The target is a C-type lysozyme inhibitor domain-containing protein from Nitratireductor arenosus.

Target sequence: MADGSGADAGRASAPRGKATYRCDDGARMAVENRGASVIVTVDDSAPIILPASPADSRIRYGAPPYALLLDRNEALLMKSGAAPNTCRR

Starting nanobody, numbered sequentially along the chain: QVQLVESGGGLVQAGGSLRLSCAASGSTLSDYIVGWYRQAPGKQREVVATSYLDGSLYYADSVKGRFTISRDNDKNTVDLQMNNLKPEDTADYYCRAIDTQSDRGFRDYWGQGTQVTVSS

Backbone model:
């Protein structure tokens, strides 16, 4: 759901910097938000760099096979061939 | 924004088939990631199948080769064809739609479910 705080007049974005999420599939996801890109690490896997897509977005990031959407305290991680994974911090 | 109603559940003998349908209103499903989930009594809900916007599909290993997810844009539905049903497929089946097109992130919508019982 969109945030319930009276609709932020600008588009929502996650704060810059590092955050850790707990995901519905039990994984831990670390995200470092650099604005024009994010660095995503799931559990002990290699970090993944995802650029904003479109480039001016601050909530949509992706490079095949991955996409990540940020929404305040929630994130939706998508990968080709996998179920969508909702994560919360 | 979107309302989802599942149908097509029922009682079927093992080896049989059922087709579940999820009808959407309020928005067109063509802009949503859609999927089917199931929950057996006393168990956690699990994903069955997902249809992404780019046309790619995901199936749980337990249903691969037996279940097929499909969209019908004219009817604004997403269906799950279930063949060669087994007693372990007995569950409540739920339709899910994920809106990923908003400037404000994403939003989940769920139907109320339809029951499938597979007798041996």

All structures and binding effects described here are computed predictions, not laboratory measurements.

## Y58F

The first mutant removes the hydroxyl from Tyr58, a CDR2 residue of the nanobody that rests against a target loop at Gly81, Ala82 and Ala83. Predicted binding is unchanged. Phenylalanine still covers both alanines, though it loses Gly81, which suggests that the hydroxyl adds little. The starting sequence remains the working design.

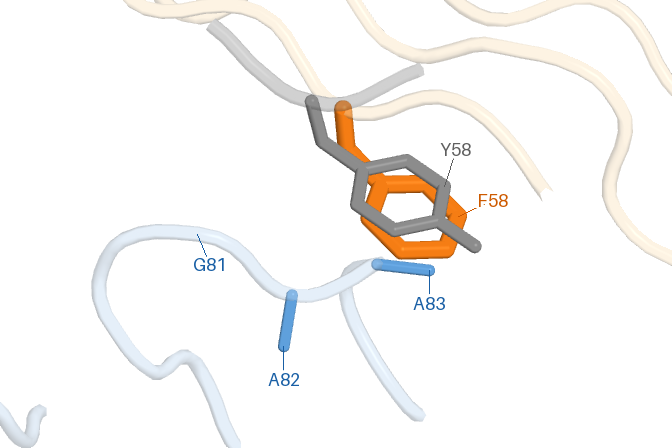
Y58F beside target Gly81, Ala82 and Ala83, with the old side chain in gray, the new one in orange and target residues in blue. Here and below, any dashes link polar atoms that lie close in one sampled model; the text goes by what most predictions agree on, which may be fewer bonds.

## I98Y

Ile98 in CDR3 packs against the target's Pro84, and here it becomes tyrosine. The mutation is predicted to diminish binding, so isoleucine stays. The ring keeps Pro84 and also reaches target Leu76, but more contact need not mean a better fit. This nonpolar spot may prefer a compact aliphatic group.

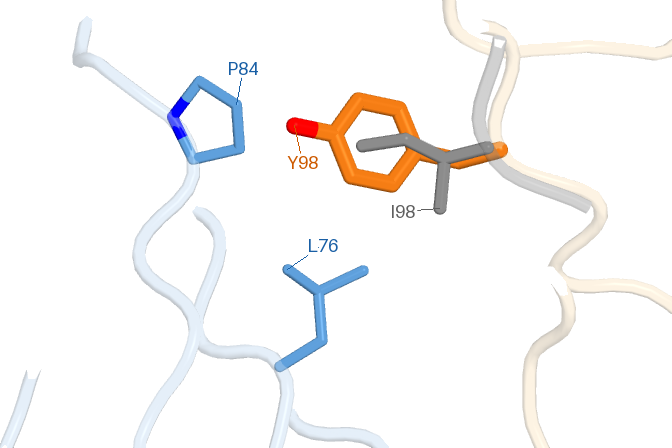
I98Y with target Leu76 and Pro84.

## D108N

Asp108 in CDR3 only grazes the target's Thr86. Swapping it for asparagine, similar in shape but uncharged, leaves predicted binding about where it was. Asn108 finds no lasting contact with the target, so removing the charge alone appears to offer nothing. The mutation is not kept.

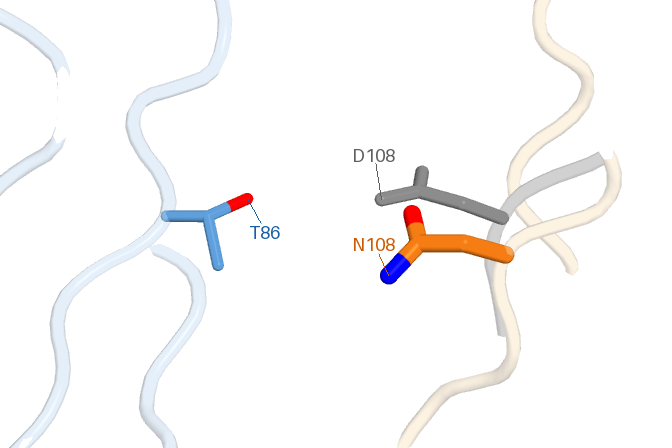
D108N near target Thr86.

## T50L

Thr50 in CDR2 lies against the target's Pro84 and is replaced by the longer leucine. The modelled interface deteriorates sharply, and the mutant cannot be placed on the target with confidence. With no reliable contacts to inspect, one can only infer that there is too little room here for leucine. Threonine stays.

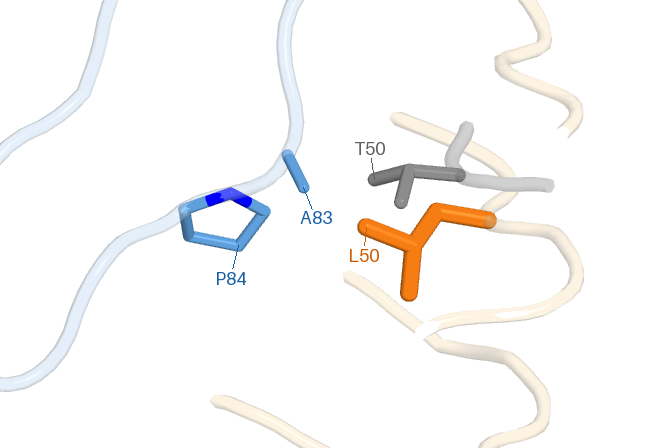
T50L with target Ala83 and Pro84.

## I98K

This mutant puts lysine in place of Ile98, the CDR3 side chain that meets target Pro84. Predicted binding is greatly reduced, and no trustworthy binding mode emerges. Burying a charge among nonpolar groups is probably costly. Both lysine and tyrosine are longer and more polar than isoleucine, which the working design retains.

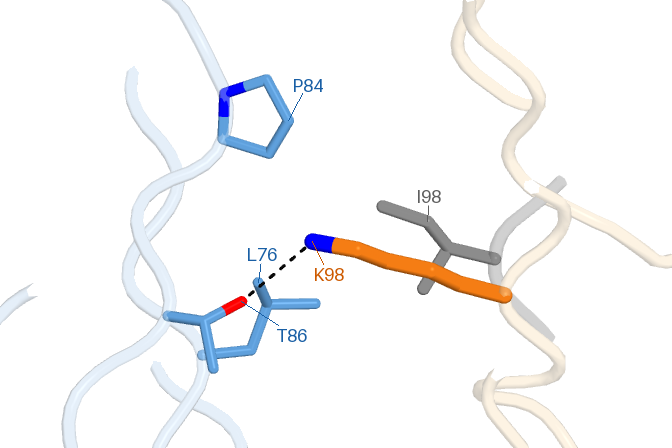
I98K with target Leu76, Pro84 and Thr86.

## Y52V

Tyr52 in CDR2 packs against the target's Met78 and hydrogen-bonds to the backbone of its Ala82. With valine in its place, predicted binding is essentially unchanged. That is surprising, since Val52 has no stable hold on the target, and a hydrogen bond from the nanobody's Arg104 to the backbone of target Gly10 also disappears. The large ring may contribute less than its contacts imply. Valine is not carried forward.

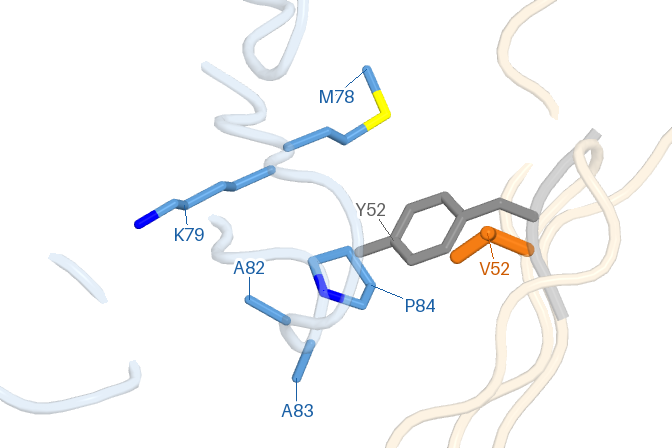
Y52V with target Met78, Lys79, Ala82, Ala83 and Pro84.

## T100R

Thr100 in CDR3 meets the target's strands, hydrogen-bonding through its backbone to Arg60 and packing against Leu69. The arginine mutant is predicted to bind more weakly and is set aside. The backbone bond survives, but the Leu69 packing goes, as does the nanobody's Arg104 bond to target Gly10. A long side chain seems to fit this spot less well than a short one.

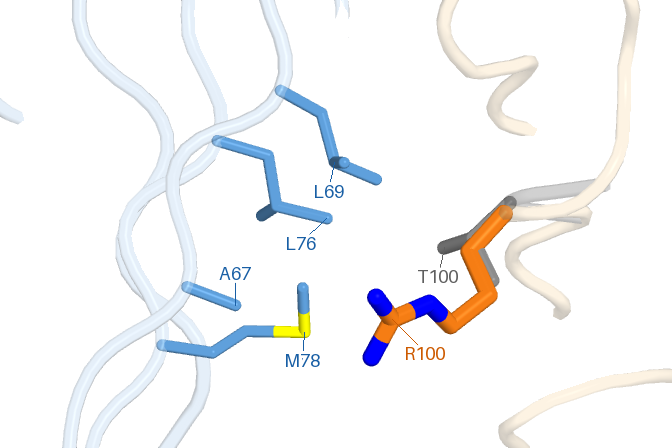
T100R with target Ala67, Leu69, Leu76 and Met78.

## L53I

Leu53 in CDR2 has no persistent contact with the target, and this mutant exchanges it for its isomer, isoleucine. The change is predicted to boost binding, and L53I joins the working design. The contacts do not explain why: Ile53 also stays clear of the target, and the nanobody's Arg104 loses its bond to target Gly10. An effect on the shape of CDR2 is possible.

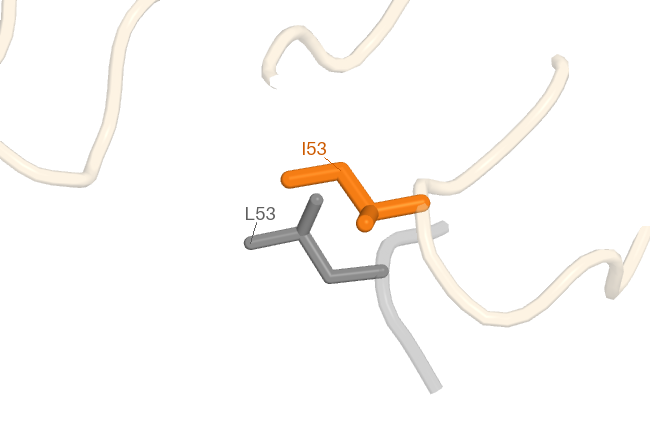
L53I, with no target residue close enough to be drawn.

## T100W

Tryptophan now replaces Thr100, which contacts the target's Arg60 and Leu69. The mutant is far inferior by the score, and its position on the target is uncertain. The bulky indole probably cannot fit where threonine does while CDR3 lies against the strands. The working design keeps Thr100.

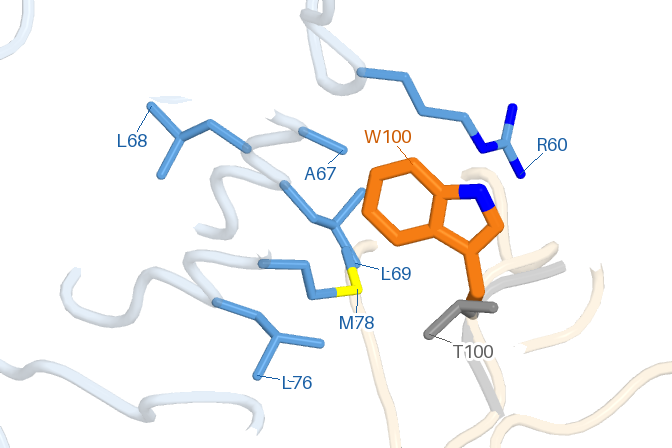
T100W with target Arg60, Ala67, Leu68, Leu69, Leu76 and Met78.

## T100Y

Next, tyrosine takes over from Thr100, beside target Arg60 and Leu69. Predicted binding is strongly reduced, and the mutation is dropped. Tyr100 keeps both contacts and adds target Met78, while the nanobody's Tyr58 picks up target Gly81. These contacts do not account for the loss, though a cost for extra bulk would fit all the substitutions here.

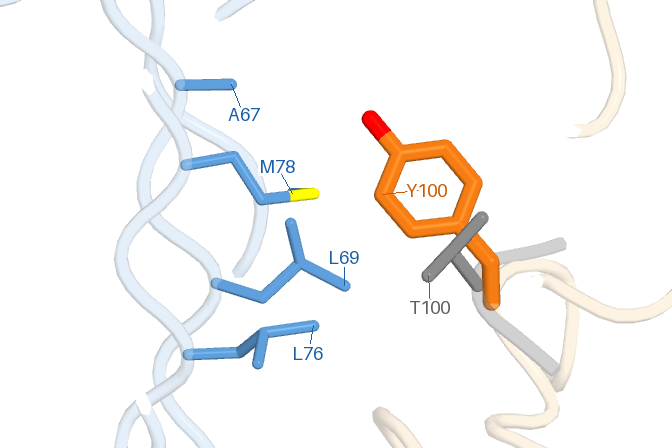
T100Y with target Ala67, Leu69, Leu76 and Met78.

## R104Y

In the working design, Arg104 of CDR3 only brushes the target's Ile59 and Asp71. Changing it to tyrosine makes no appreciable difference to predicted binding. The ring settles against target Gly10 and Arg11, the nanobody's Tyr58 touches target Gly81, and the backbone of its Phe106 bonds to target Asp71. With no net gain from all this, position 104 looks peripheral, and arginine stays.

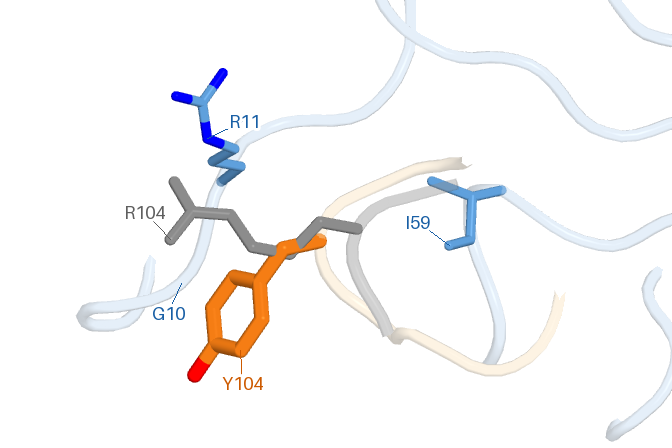
R104Y with target Gly10, Arg11 and Ile59.

## Q101A

Gln101 in CDR3 hydrogen-bonds through its backbone to the target's Arg60. Trimmed to alanine, it leaves predicted binding unchanged. Ala101 makes the same bond, which likely explains why the side chain is dispensable. Elsewhere, the nanobody's Tyr58 gains target Gly81 and its Phe106 gains target Thr86, with no overall benefit. The mutation is not adopted.

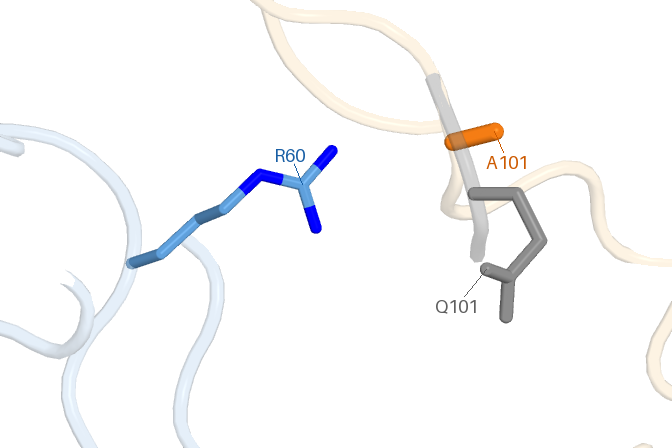
Q101A beside target Arg60.

## D108I

Asp108, which lies just at the edge of target Thr86, becomes isoleucine. The modelled interface improves, and D108I joins L53I in the working design. Ile108 packs against Thr86, although the nanobody's Gln101 loses its backbone bond to target Arg60. Since asparagine made no difference, the gain probably comes from nonpolar packing more than from removing the charge.

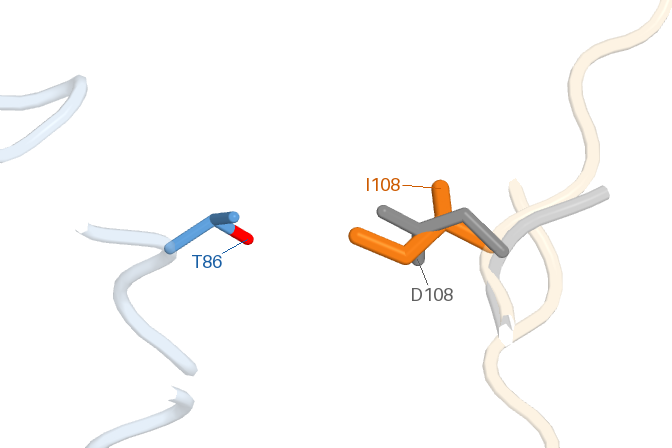
D108I beside target Thr86.

## T100Y with Ile108 present

Tyrosine is tried again at Thr100, which still contacts target Arg60 and Leu69, now in a design carrying Ile108. The mutant is predicted to bind more weakly, though the penalty is smaller than before. Tyr100 preserves both contacts, and the nanobody's Arg107 forms a salt bridge with target Asp71. That apparently fails to offset the cost of a large side chain, and threonine stays.

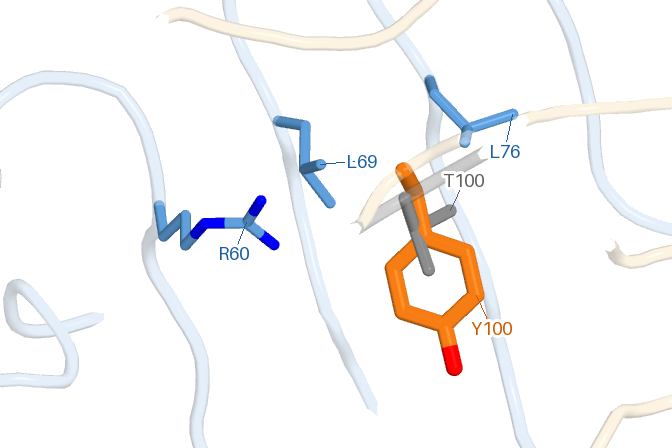
T100Y with target Arg60, Leu69 and Leu76.

## F106M

Phe106 in CDR3 lies across the target's strands, touching Leu69, Asp71, Glu74, Ala75 and Leu76. Replacing it with methionine is predicted to diminish binding severely, so phenylalanine is retained.

Met106 reaches the same residues, although it meets Asp71 through a backbone hydrogen bond instead of packing. The nanobody's Gln101 and Asp103 gain a backbone bond and a salt bridge, respectively, to target Arg60, but its Ile98 leaves target Pro84 and its Ile108 leaves target Thr86. The rigid ring probably both fills this surface and holds CDR3 in position for its neighbours.

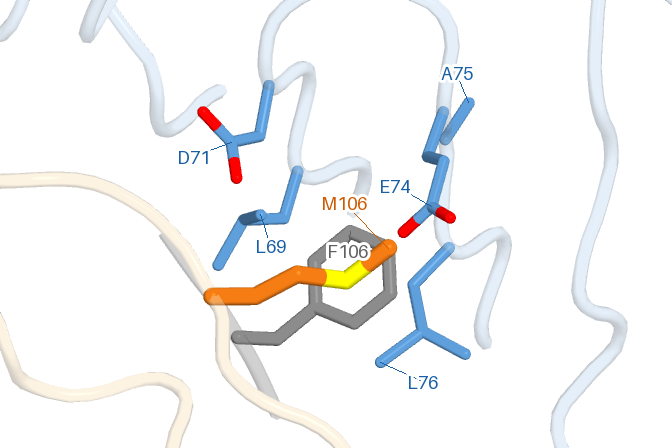
F106M with target Leu69, Asp71, Glu74, Ala75 and Leu76.

## R96G

Arg96, at the base of CDR3, hydrogen-bonds to the target's Thr86, and glycine removes its side chain altogether. The modelled interface deteriorates markedly. Gly96 makes no lasting target contact, and the nanobody's Tyr52 loses the contact it has in the working design with target Pro84. Beyond the missing bond, glycine may leave a gap and loosen the loop. Arginine stays.

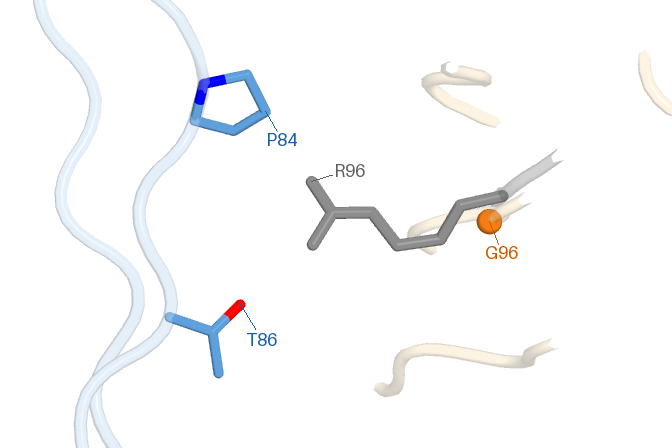
R96G with target Pro84 and Thr86.

## Y52N

Tyr52 in CDR2, now packing against target Met78 and Pro84 and bonding to the backbone of Ala82, becomes asparagine. Predicted binding is improved, and Y52N enters the working design.

Asn52 keeps the Ala82 bond. The nanobody's Ile33 in CDR1 takes over the packing on Met78 and Pro84, and its Thr50 gains target Ala83, while its Arg96 loses the bond to target Thr86. A smaller residue may let the surfaces settle closer. Valine, tried in the starting design, was also small but could not make the hydrogen bond, which may be why it only broke even.

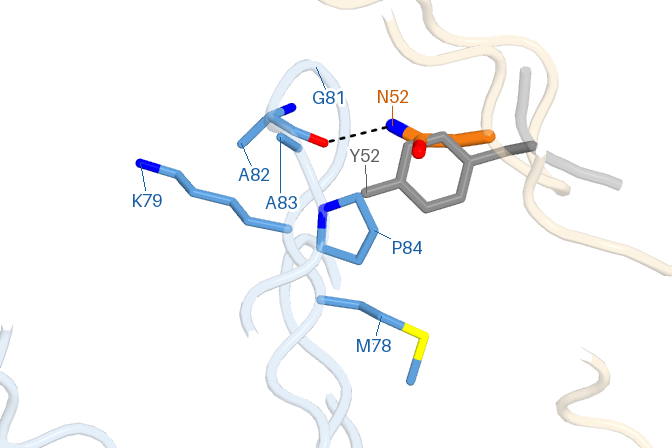
Y52N with target Met78, Lys79, Gly81, Ala82, Ala83 and Pro84.

## What the predictions favor

The best design is Y52N/L53I/D108I. It is predicted to bind much more tightly than the starting nanobody, and its interface is modelled with confidence.

Final sequence: QVQLVESGGGLVQAGGSLRLSCAASGSTLSDYIVGWYRQAPGKQREVVATSNIDGSLYYADSVKGRFTISRDNDKNTVDLQMNNLKPEDTADYYCRAIDTQSDRGFRIYWGQGTQVTVSS

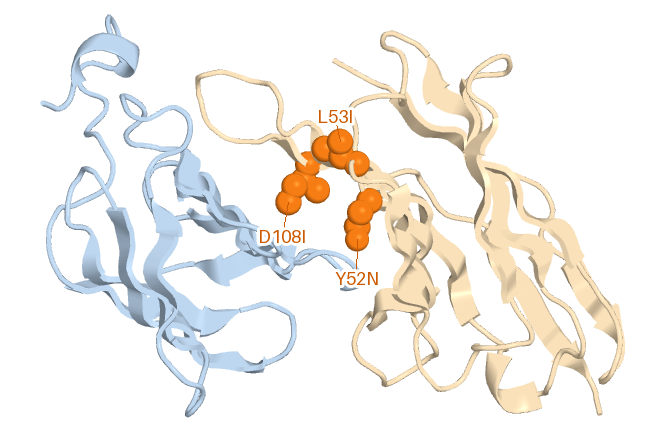
The final complex, with the target in pale blue, the binder in pale orange and side chains that differ from the start as orange spheres.

On the target's strands, the predictions favor an aromatic ring at nanobody position 106, where phenylalanine covers Leu69, Leu76 and their neighbours. Compact side chains suit the nearby positions: Ile98 against target Leu76 and Pro84, Thr100 against Leu69, and the nonpolar Ile108 against Thr86. The nanobody's Thr100 and Ser102 hold target Arg60 through their backbones. Arg96 is worth keeping even though its hydrogen bond is absent from the final model, as it may also support CDR3.

Along the target stretch from Met78 to Pro84, the models favor close packing from the nanobody's Ile33, Val47, Thr50 and a ring at 58, with a small hydrogen-bonding residue at 52. The nanobody's Asp54 and Ser56 add bonds to target Ser80 and the Gly81 backbone, though neither was varied. Isoleucine is preferred at 53 for reasons the contacts leave open, while 101 and 104 tolerate the changes tried.

The predictions argue against extra bulk at 50, 98 and 100, a positive charge at 98 or 100, a flexible chain in place of the ring at 106, and glycine at 96. A snug fit appears to matter more here than added contacts.